# A minibinder against a glutaredoxin domain-containing protein

The target was a glutaredoxin domain-containing protein from Acidobacteriota.

Target sequence: MSADEREPTTRRSDATERVPVTLYVVPGCPLCAQARAWLKQHRVSYVERDVANDFGALRTMYRLTRQPLVPVFERAGRALVRPSAQELTEFLL

Starting minibinder: GYKSLEDVLRKRIEELKKYKDIEYALVVPFISRKTKEIKKVKFLAVTKNGEEYGYTAEVDIHEENPEKILEKYKKEYKNFKFFLFETQ

A model of the two together, with the target as the first chain:
Amino acid sequence: MSADEREPTTRRSDATERVPVTLYVVPGCPLCAQARAWLKQHRVSYVERDVANDFGALRTMYRLTRQPLVPVFERAGRALVRPSAQELTEFLL
Amino acid sequence: GYKSLEDVLRKRIEELKKYKDIEYALVVPFISRKTKEIKKVKFLAVTKNGEEYGYTAEVDIHEENPEKILEKYKKEYKNFKFFLFETQ
């Protein structure tokens, strides 16, 4: 997590685990919208990184996953690419 | 401007190849599957010393089969990684 490039004014707060979740997205991506909806429904605090407009996010996502896919959910240096709801529950809840 | 995905790839990759120490590069077109339009192609070159060069080609092209084009270039430029991201 380099210097913060994300948007200010997020609802990210101290979650029970205290390590923030990062969601890597591309604008207009339908699967990314579904990922946001899941996080909001389960009240998981998160920050977004837009890989289309942030070379640092693109680089970091590539190092984490080596895959050309979004959405990616990352916490504490571990990442899931396009996870199922079961995988998300195990990873984040 | 650029008339096709192949046109932008050809021109920009040839410019990147002028740098002798590139270890790998990421080439990322962003496409709407609904409209088949590409408005942006990002290029990120990483040198053997870890230096990074980013460039975004702002484009307005229609591409029916971007995967076929990318597979052609993947075979020709083995240290280039081609990622197709969907925006819609």

All structures here are predictions, and every effect on binding is a computed judgement of the modelled interface rather than a measurement.

## The binder's sheet and the loop beside the target's Tyr62

The first round put leucine in place of Lys40, on the binder's second strand, and the variant scored below the starting design. The lysine had hydrogen-bonded to the target's Asn53. With leucine, the binder could not be placed reliably on the target, so there were no new contacts to read. Leucine has no side-chain donor, which suggests that this position needed to offer the target's loop something polar.

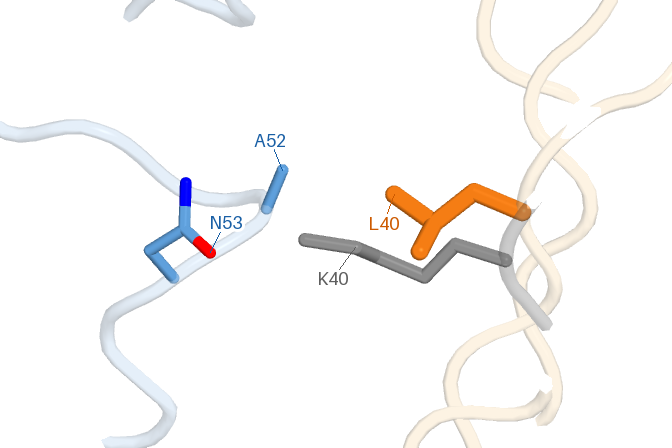
Leucine in place of the binder's Lys40 near the target's Ala52 and Asn53, with the old side chain in gray, the new one in orange and the target's residues in blue. The close-ups each come from a single predicted structure, whose polar contacts are dashed; the discussion ignores those that don't recur across predictions.

Phenylalanine in place of Gly54, on the third strand, also scored below the starting design. The glycine had only grazed Phe55 on the target's helix. One might expect a ring there to stack against it, but the predicted pose became too uncertain to interpret, and the contacts leave the reason open.

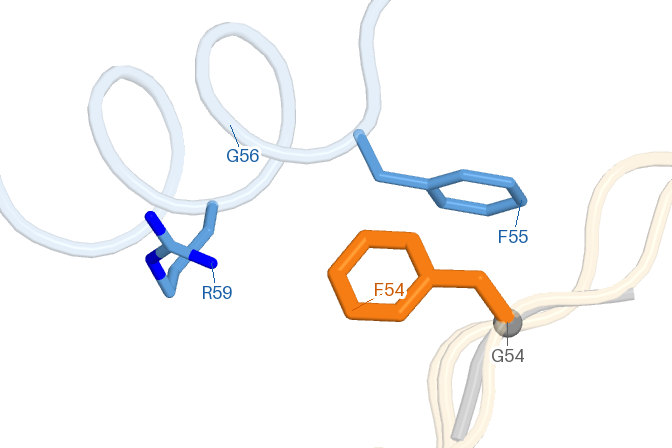
Phenylalanine in place of the binder's Gly54, with the variant laid onto the earlier design's pose beside the target's Phe55, Gly56 and Arg59.

With tryptophan in place of Phe83, in a binder loop, the design scored above the start and became the running best. The phenylalanine had rested on the target's Tyr62 and Pro68. Tryptophan kept both and also reached Leu58 and Met61 on the target's helix, along with Arg66 and Gln67 in the loop that follows. The larger ring system probably filled the space between helix and loop more completely, covering nonpolar surface that the phenyl ring had missed.

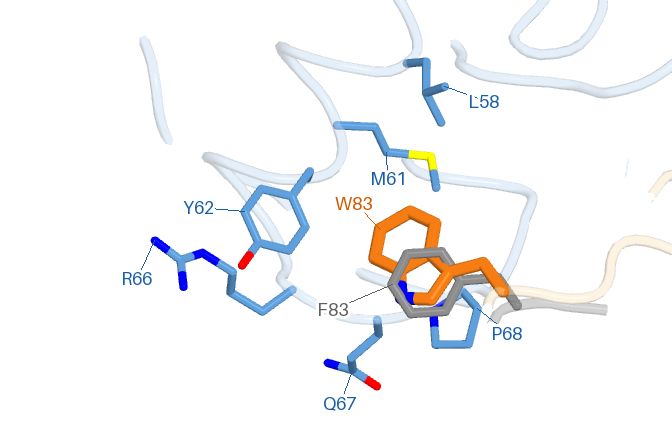
Tryptophan in place of the binder's Phe83, among the target's Leu58, Met61, Tyr62, Arg66, Gln67 and Pro68.

The next round, now with Trp83 in the binder, tried arginine in place of Lys40. It scored about level with the running best and was not kept. In this background the lysine hydrogen-bonded to the target's Asn53 and to the backbone of Ala52, and arginine did the same. Taken with the leucine result, this suggested that a long, positively charged donor suited the position, whichever of the two it was.

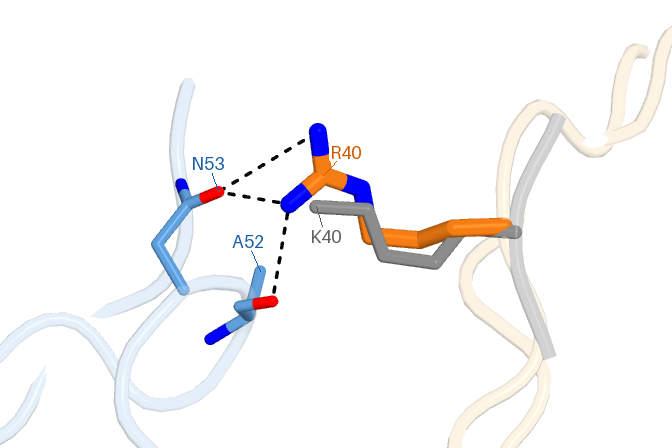
Arginine in place of the binder's Lys40, next to the target's Ala52 and Asn53.

Methionine in place of Lys81, on the fourth strand, scored below the running best. Both side chains lay against the target's Tyr62, so the contacts did not explain the drop. Methionine has roughly the reach of lysine without its charge, and the charged tip may have mattered in some way that packing alone did not reveal.

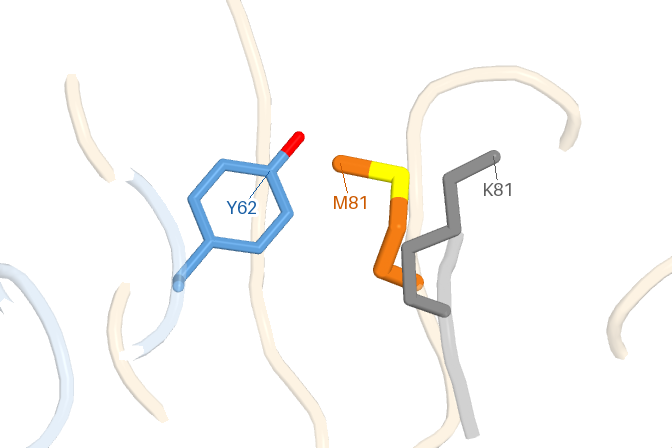
Methionine in place of the binder's Lys81, beside the target's Tyr62.

## Around the target's Phe55 and its Val26 to Pro30 stretch

Serine in place of Lys42, on the second strand, left the score essentially where it was, and the lysine stayed. It had hydrogen-bonded to the backbone of the target's Ala52 and leaned on both Ala52 and Phe55. The short serine hardly reached either, while the binder's Val46 picked up a contact with the target's Arg59. Either that made up the difference or the lysine had contributed less than its contacts implied.

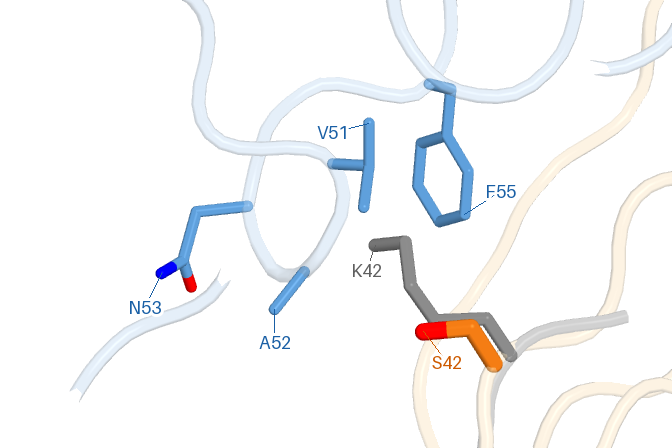
Serine in place of the binder's Lys42, near the target's Val51, Ala52, Asn53 and Phe55.

A round with glutamate in place of the binder's Tyr55, on the third strand, scored much like the running best and was set aside. Tyrosine and glutamate alike only brushed the target's Phe55. Trading an aromatic ring for an acid is a big chemical change, so the indifference probably meant that this side chain lay mostly outside the interface.

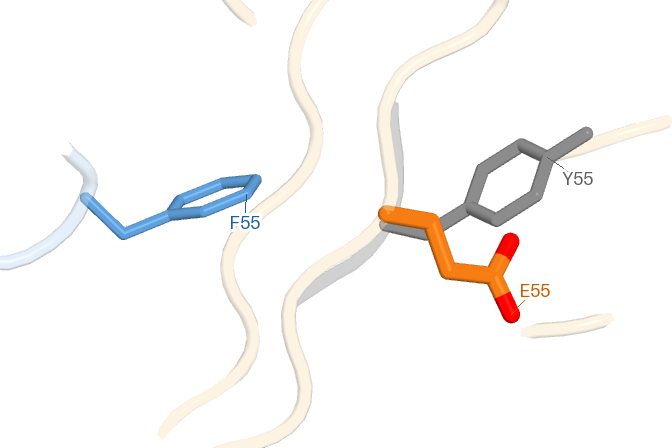
Glutamate in place of the binder's Tyr55, near the target's Phe55.

At the binder's C-terminus, glutamate in place of Gln88 scored neither clearly above nor below the running best, so it was not carried forward. The glutamine had made glancing contact with the target's Pro27 and Gly28, whereas glutamate settled against Gly28 and Pro30. Its charge found no salt-bridge partner, and closer contact from a polar residue at the chain's end was apparently worth little.

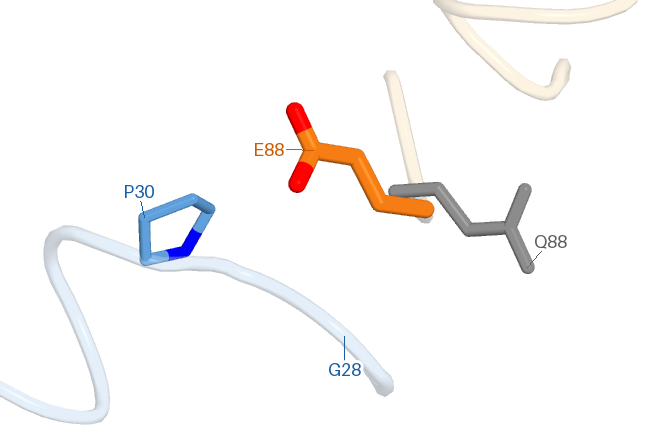
Glutamate in place of the binder's Gln88, by the target's Gly28 and Pro30.

Arginine in place of Gly54, on the third strand, scored above the running best and joined Trp83 in the design. Where glycine had scarcely met the target's Phe55, arginine lay against the ring. The target's Arg59 also gained a hydrogen bond from the binder's Tyr24 and a packing contact from the binder's Val46.

Bulk alone was unlikely to be the explanation, since phenylalanine had scored below glycine here, albeit before Trp83 was present. Arginine is flexible and can lay its chain along an aromatic ring while keeping its charged end in water. That may have suited this spot better than a rigid, wholly nonpolar group.

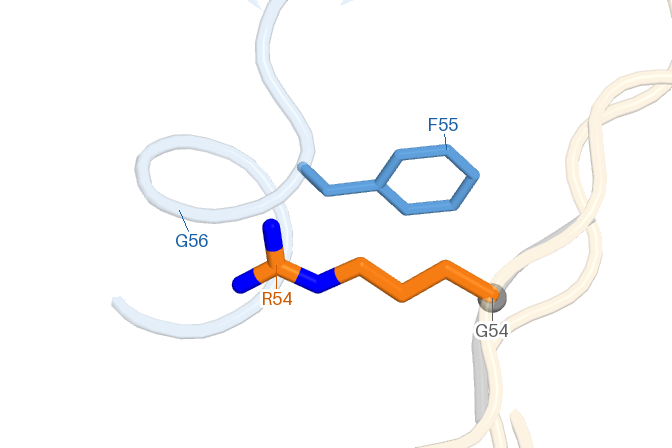
Arginine in place of the binder's Gly54, beside the target's Phe55 and Gly56.

Leucine in place of Phe30, on the first strand, scored on a par with the new running best, and the phenylalanine was retained. The ring had touched the target's Val51 and Ala52, while leucine kept only Ala52. Elsewhere, the binder's Phe85 gained a contact with the target's Leu58. The binder's Tyr24 lost its hydrogen bond to the target's Arg59, and the binder's Lys40 lost its bonds to the target's Ala52 and Asn53. That these could vanish at no evident cost was a reason not to lean too hard on any one modelled hydrogen bond.

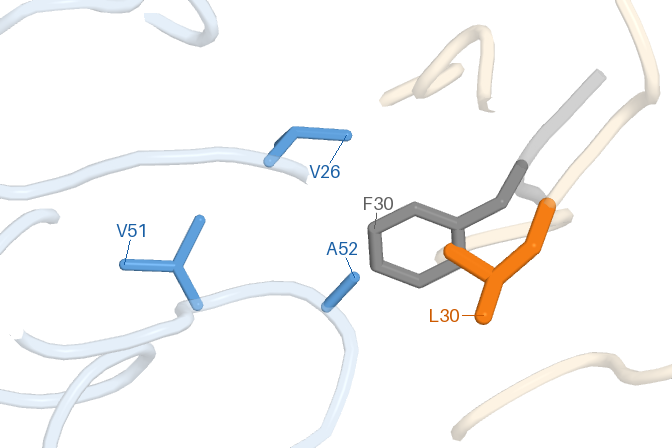
Leucine in place of the binder's Phe30, near the target's Val26, Val51 and Ala52.

## The target's Phe55 and Arg59 face and the patch around Val26

With aspartate in place of Leu44, on the second strand, the design scored far below the running best. Leucine had sat against the target's Phe55 and Arg59, a helical turn apart. Aspartate still touched Phe55 and formed a salt bridge with Arg59, but the binder's Val46 and Glu52 stopped packing against that arginine, and the binder's Tyr24 traded its hydrogen bond to it for simple contact. The binder's Lys42 gained a backbone hydrogen bond to the target's Ala52 and a contact with Leu58. Most likely, neither these gains nor the salt bridge repaid the cost of stripping water from a carboxylate and setting it where a nonpolar side chain had fitted.

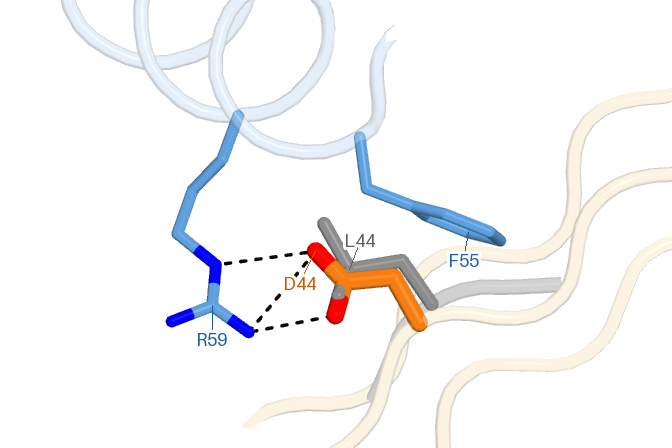
Aspartate in place of the binder's Leu44, against the target's Phe55 and Arg59.

Tyrosine in place of Phe85, on the fifth strand, scored below the running best. The phenylalanine had nestled in a nonpolar patch formed by the target's Val26, Val51, Met61, Pro68, Leu69 and Val70. Tyrosine added a hydrogen bond to the backbone of Pro68 but gave up Met61 and Leu69. The binder's Phe30 also came away from the target's Val51, and the binder's Lys81 from the target's Tyr62. Accommodating the hydroxyl seems to have shifted the ring and its neighbours, costing more in packing than the bond returned.

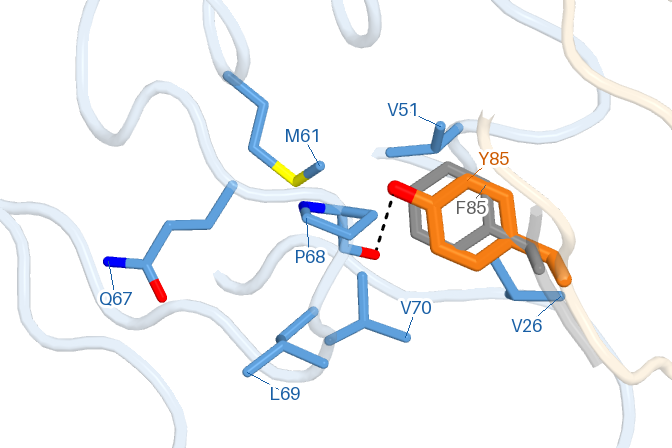
Tyrosine in place of the binder's Phe85, among the target's Val26, Val51, Met61, Gln67, Pro68, Leu69 and Val70.

Back on the second strand, phenylalanine in place of Leu44 came in below the running best. It touched the target's Phe55 and Arg59 just as leucine had, but the surroundings changed. Arg59 lost its hydrogen bond from the binder's Tyr24 and its packing with the binder's Val46 and Glu52, and ended up close to the like charge of the binder's Arg54. Further off, the binder's Phe30 reached the target's Val26, and the binder's Lys42 bonded to the backbone of the target's Ala52. Both swaps at position 44 had thus disturbed the same partners of Arg59, which suggested that leucine's size and shape mattered as well as its nonpolar character.

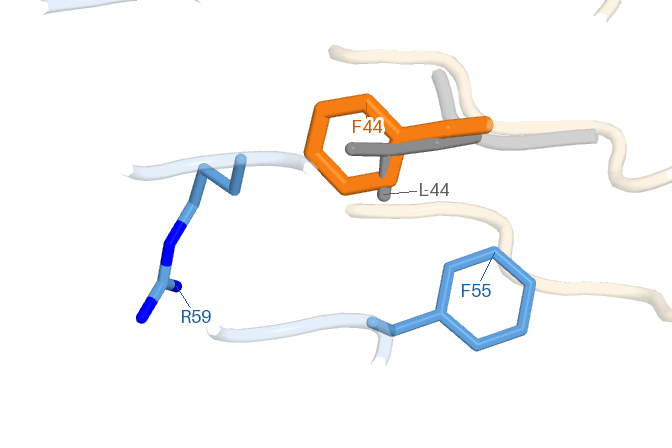
Phenylalanine in place of the binder's Leu44, against the target's Phe55 and Arg59.

The round with histidine in place of Thr56, on the third strand, gave a score below the running best. Threonine had only skimmed the target's Phe55, while histidine packed against it, and the hydrogen bond between the binder's Tyr24 and the target's Arg59 disappeared. That bond had been lost without penalty in the Leu30 variant, so the contacts did not fully account for the result. Threonine's branched side chain favors a β-strand, and giving that up may have played a part.

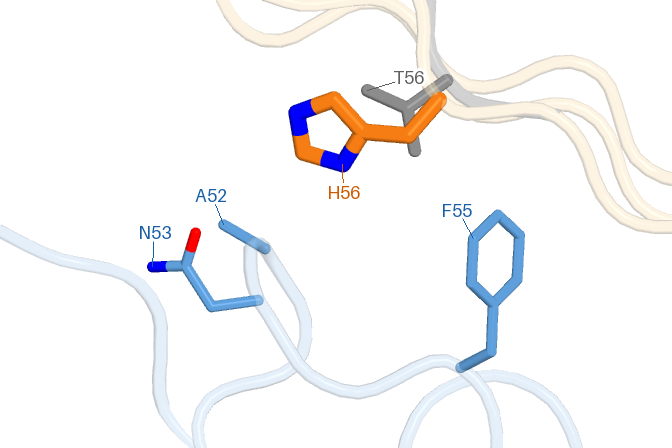
Histidine in place of the binder's Thr56, near the target's Ala52, Asn53 and Phe55.

Asparagine in place of Phe85, on the fifth strand, scored far below the running best. Of the target patch that the ring had covered, asparagine reached only Val26. The binder's Lys42 and Trp83 found hydrogen bonds to the target's backbone, at Ala52 and Pro68 respectively. Against that, the binder's Tyr24, Phe30 and Lys40 lost their respective holds on the target's Arg59, Val51 and Ala52 backbone. Together with the tyrosine result, this pointed to a site that favored a full nonpolar ring: an added hydroxyl cost something, and a small polar amide cost much more.

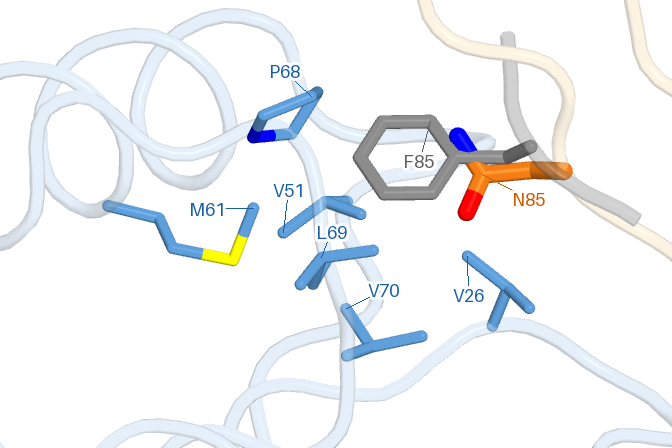
Asparagine in place of the binder's Phe85, with the target's Val26, Val51, Met61, Pro68, Leu69 and Val70.

Further along that strand, isoleucine in place of Thr87 scored above the running best and was kept. Threonine had made only light contact with the target's Pro27 and Gly28, whereas isoleucine packed against Val26 and Pro27. The binder's Arg33 gained a hydrogen bond to the backbone of the target's Gly28, and the binder's Lys42 reached the target's Leu58, although the binder's Phe85 slipped off the target's Met61. Isoleucine keeps threonine's strand-friendly branching but replaces the hydroxyl with hydrocarbon, so it probably extended the nonpolar contact that began at Phe85.

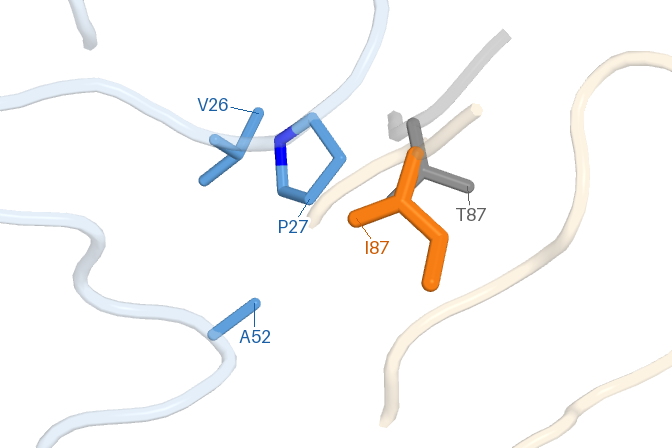
Isoleucine in place of the binder's Thr87, near the target's Val26, Pro27 and Ala52.

## The whole interface

The best design overall carried tryptophan in place of Phe83, arginine in place of Gly54 and isoleucine in place of Thr87. It scored far above the starting design, and its interface was predicted with confidence.

Final minibinder: GYKSLEDVLRKRIEELKKYKDIEYALVVPFISRKTKEIKKVKFLAVTKNGEEYRYTAEVDIHEENPEKILEKYKKEYKNFKFWLFEIQ

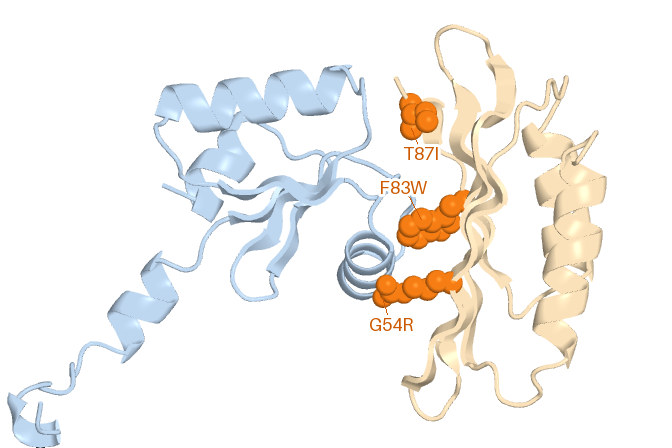
The final complex, with the target in pale blue, the binder in pale orange and the side chains that differ from the start as orange spheres.

The predictions favored a run of nonpolar side chains near the binder's C-terminus. That meant tryptophan at 83 to span the target's Tyr62 helix and Pro68 loop, phenylalanine at 85 for the patch around the target's Val26, Val51 and Val70, and isoleucine at 87 against the target's Val26 and Pro27. Polar replacements at 85 were disfavored, even when they made a hydrogen bond.

Facing the target's Phe55 and Arg59, they favored a medium-sized aliphatic leucine at binder position 44 and a flexible arginine at 54. In the final model, the binder's Tyr24, Val46 and Glu52 also held the target's Arg59, with Glu52 supplying a salt bridge, while the binder's Leu26 and Val28 covered the target's Leu58, though none of these was varied. The swaps to avoid on this face were aspartate or phenylalanine at 44, phenylalanine at 54 and histidine at 56.

Among the binder's other positions, the predictions favored lysine or arginine over leucine at 40, and lysine over methionine at 81, while 30, 42, 55 and 88 each tolerated the swap tried. On the whole, predicted binding gained from well-fitted cover of the target's nonpolar surface, and a new hydrogen bond or salt bridge did not make up for disturbing it.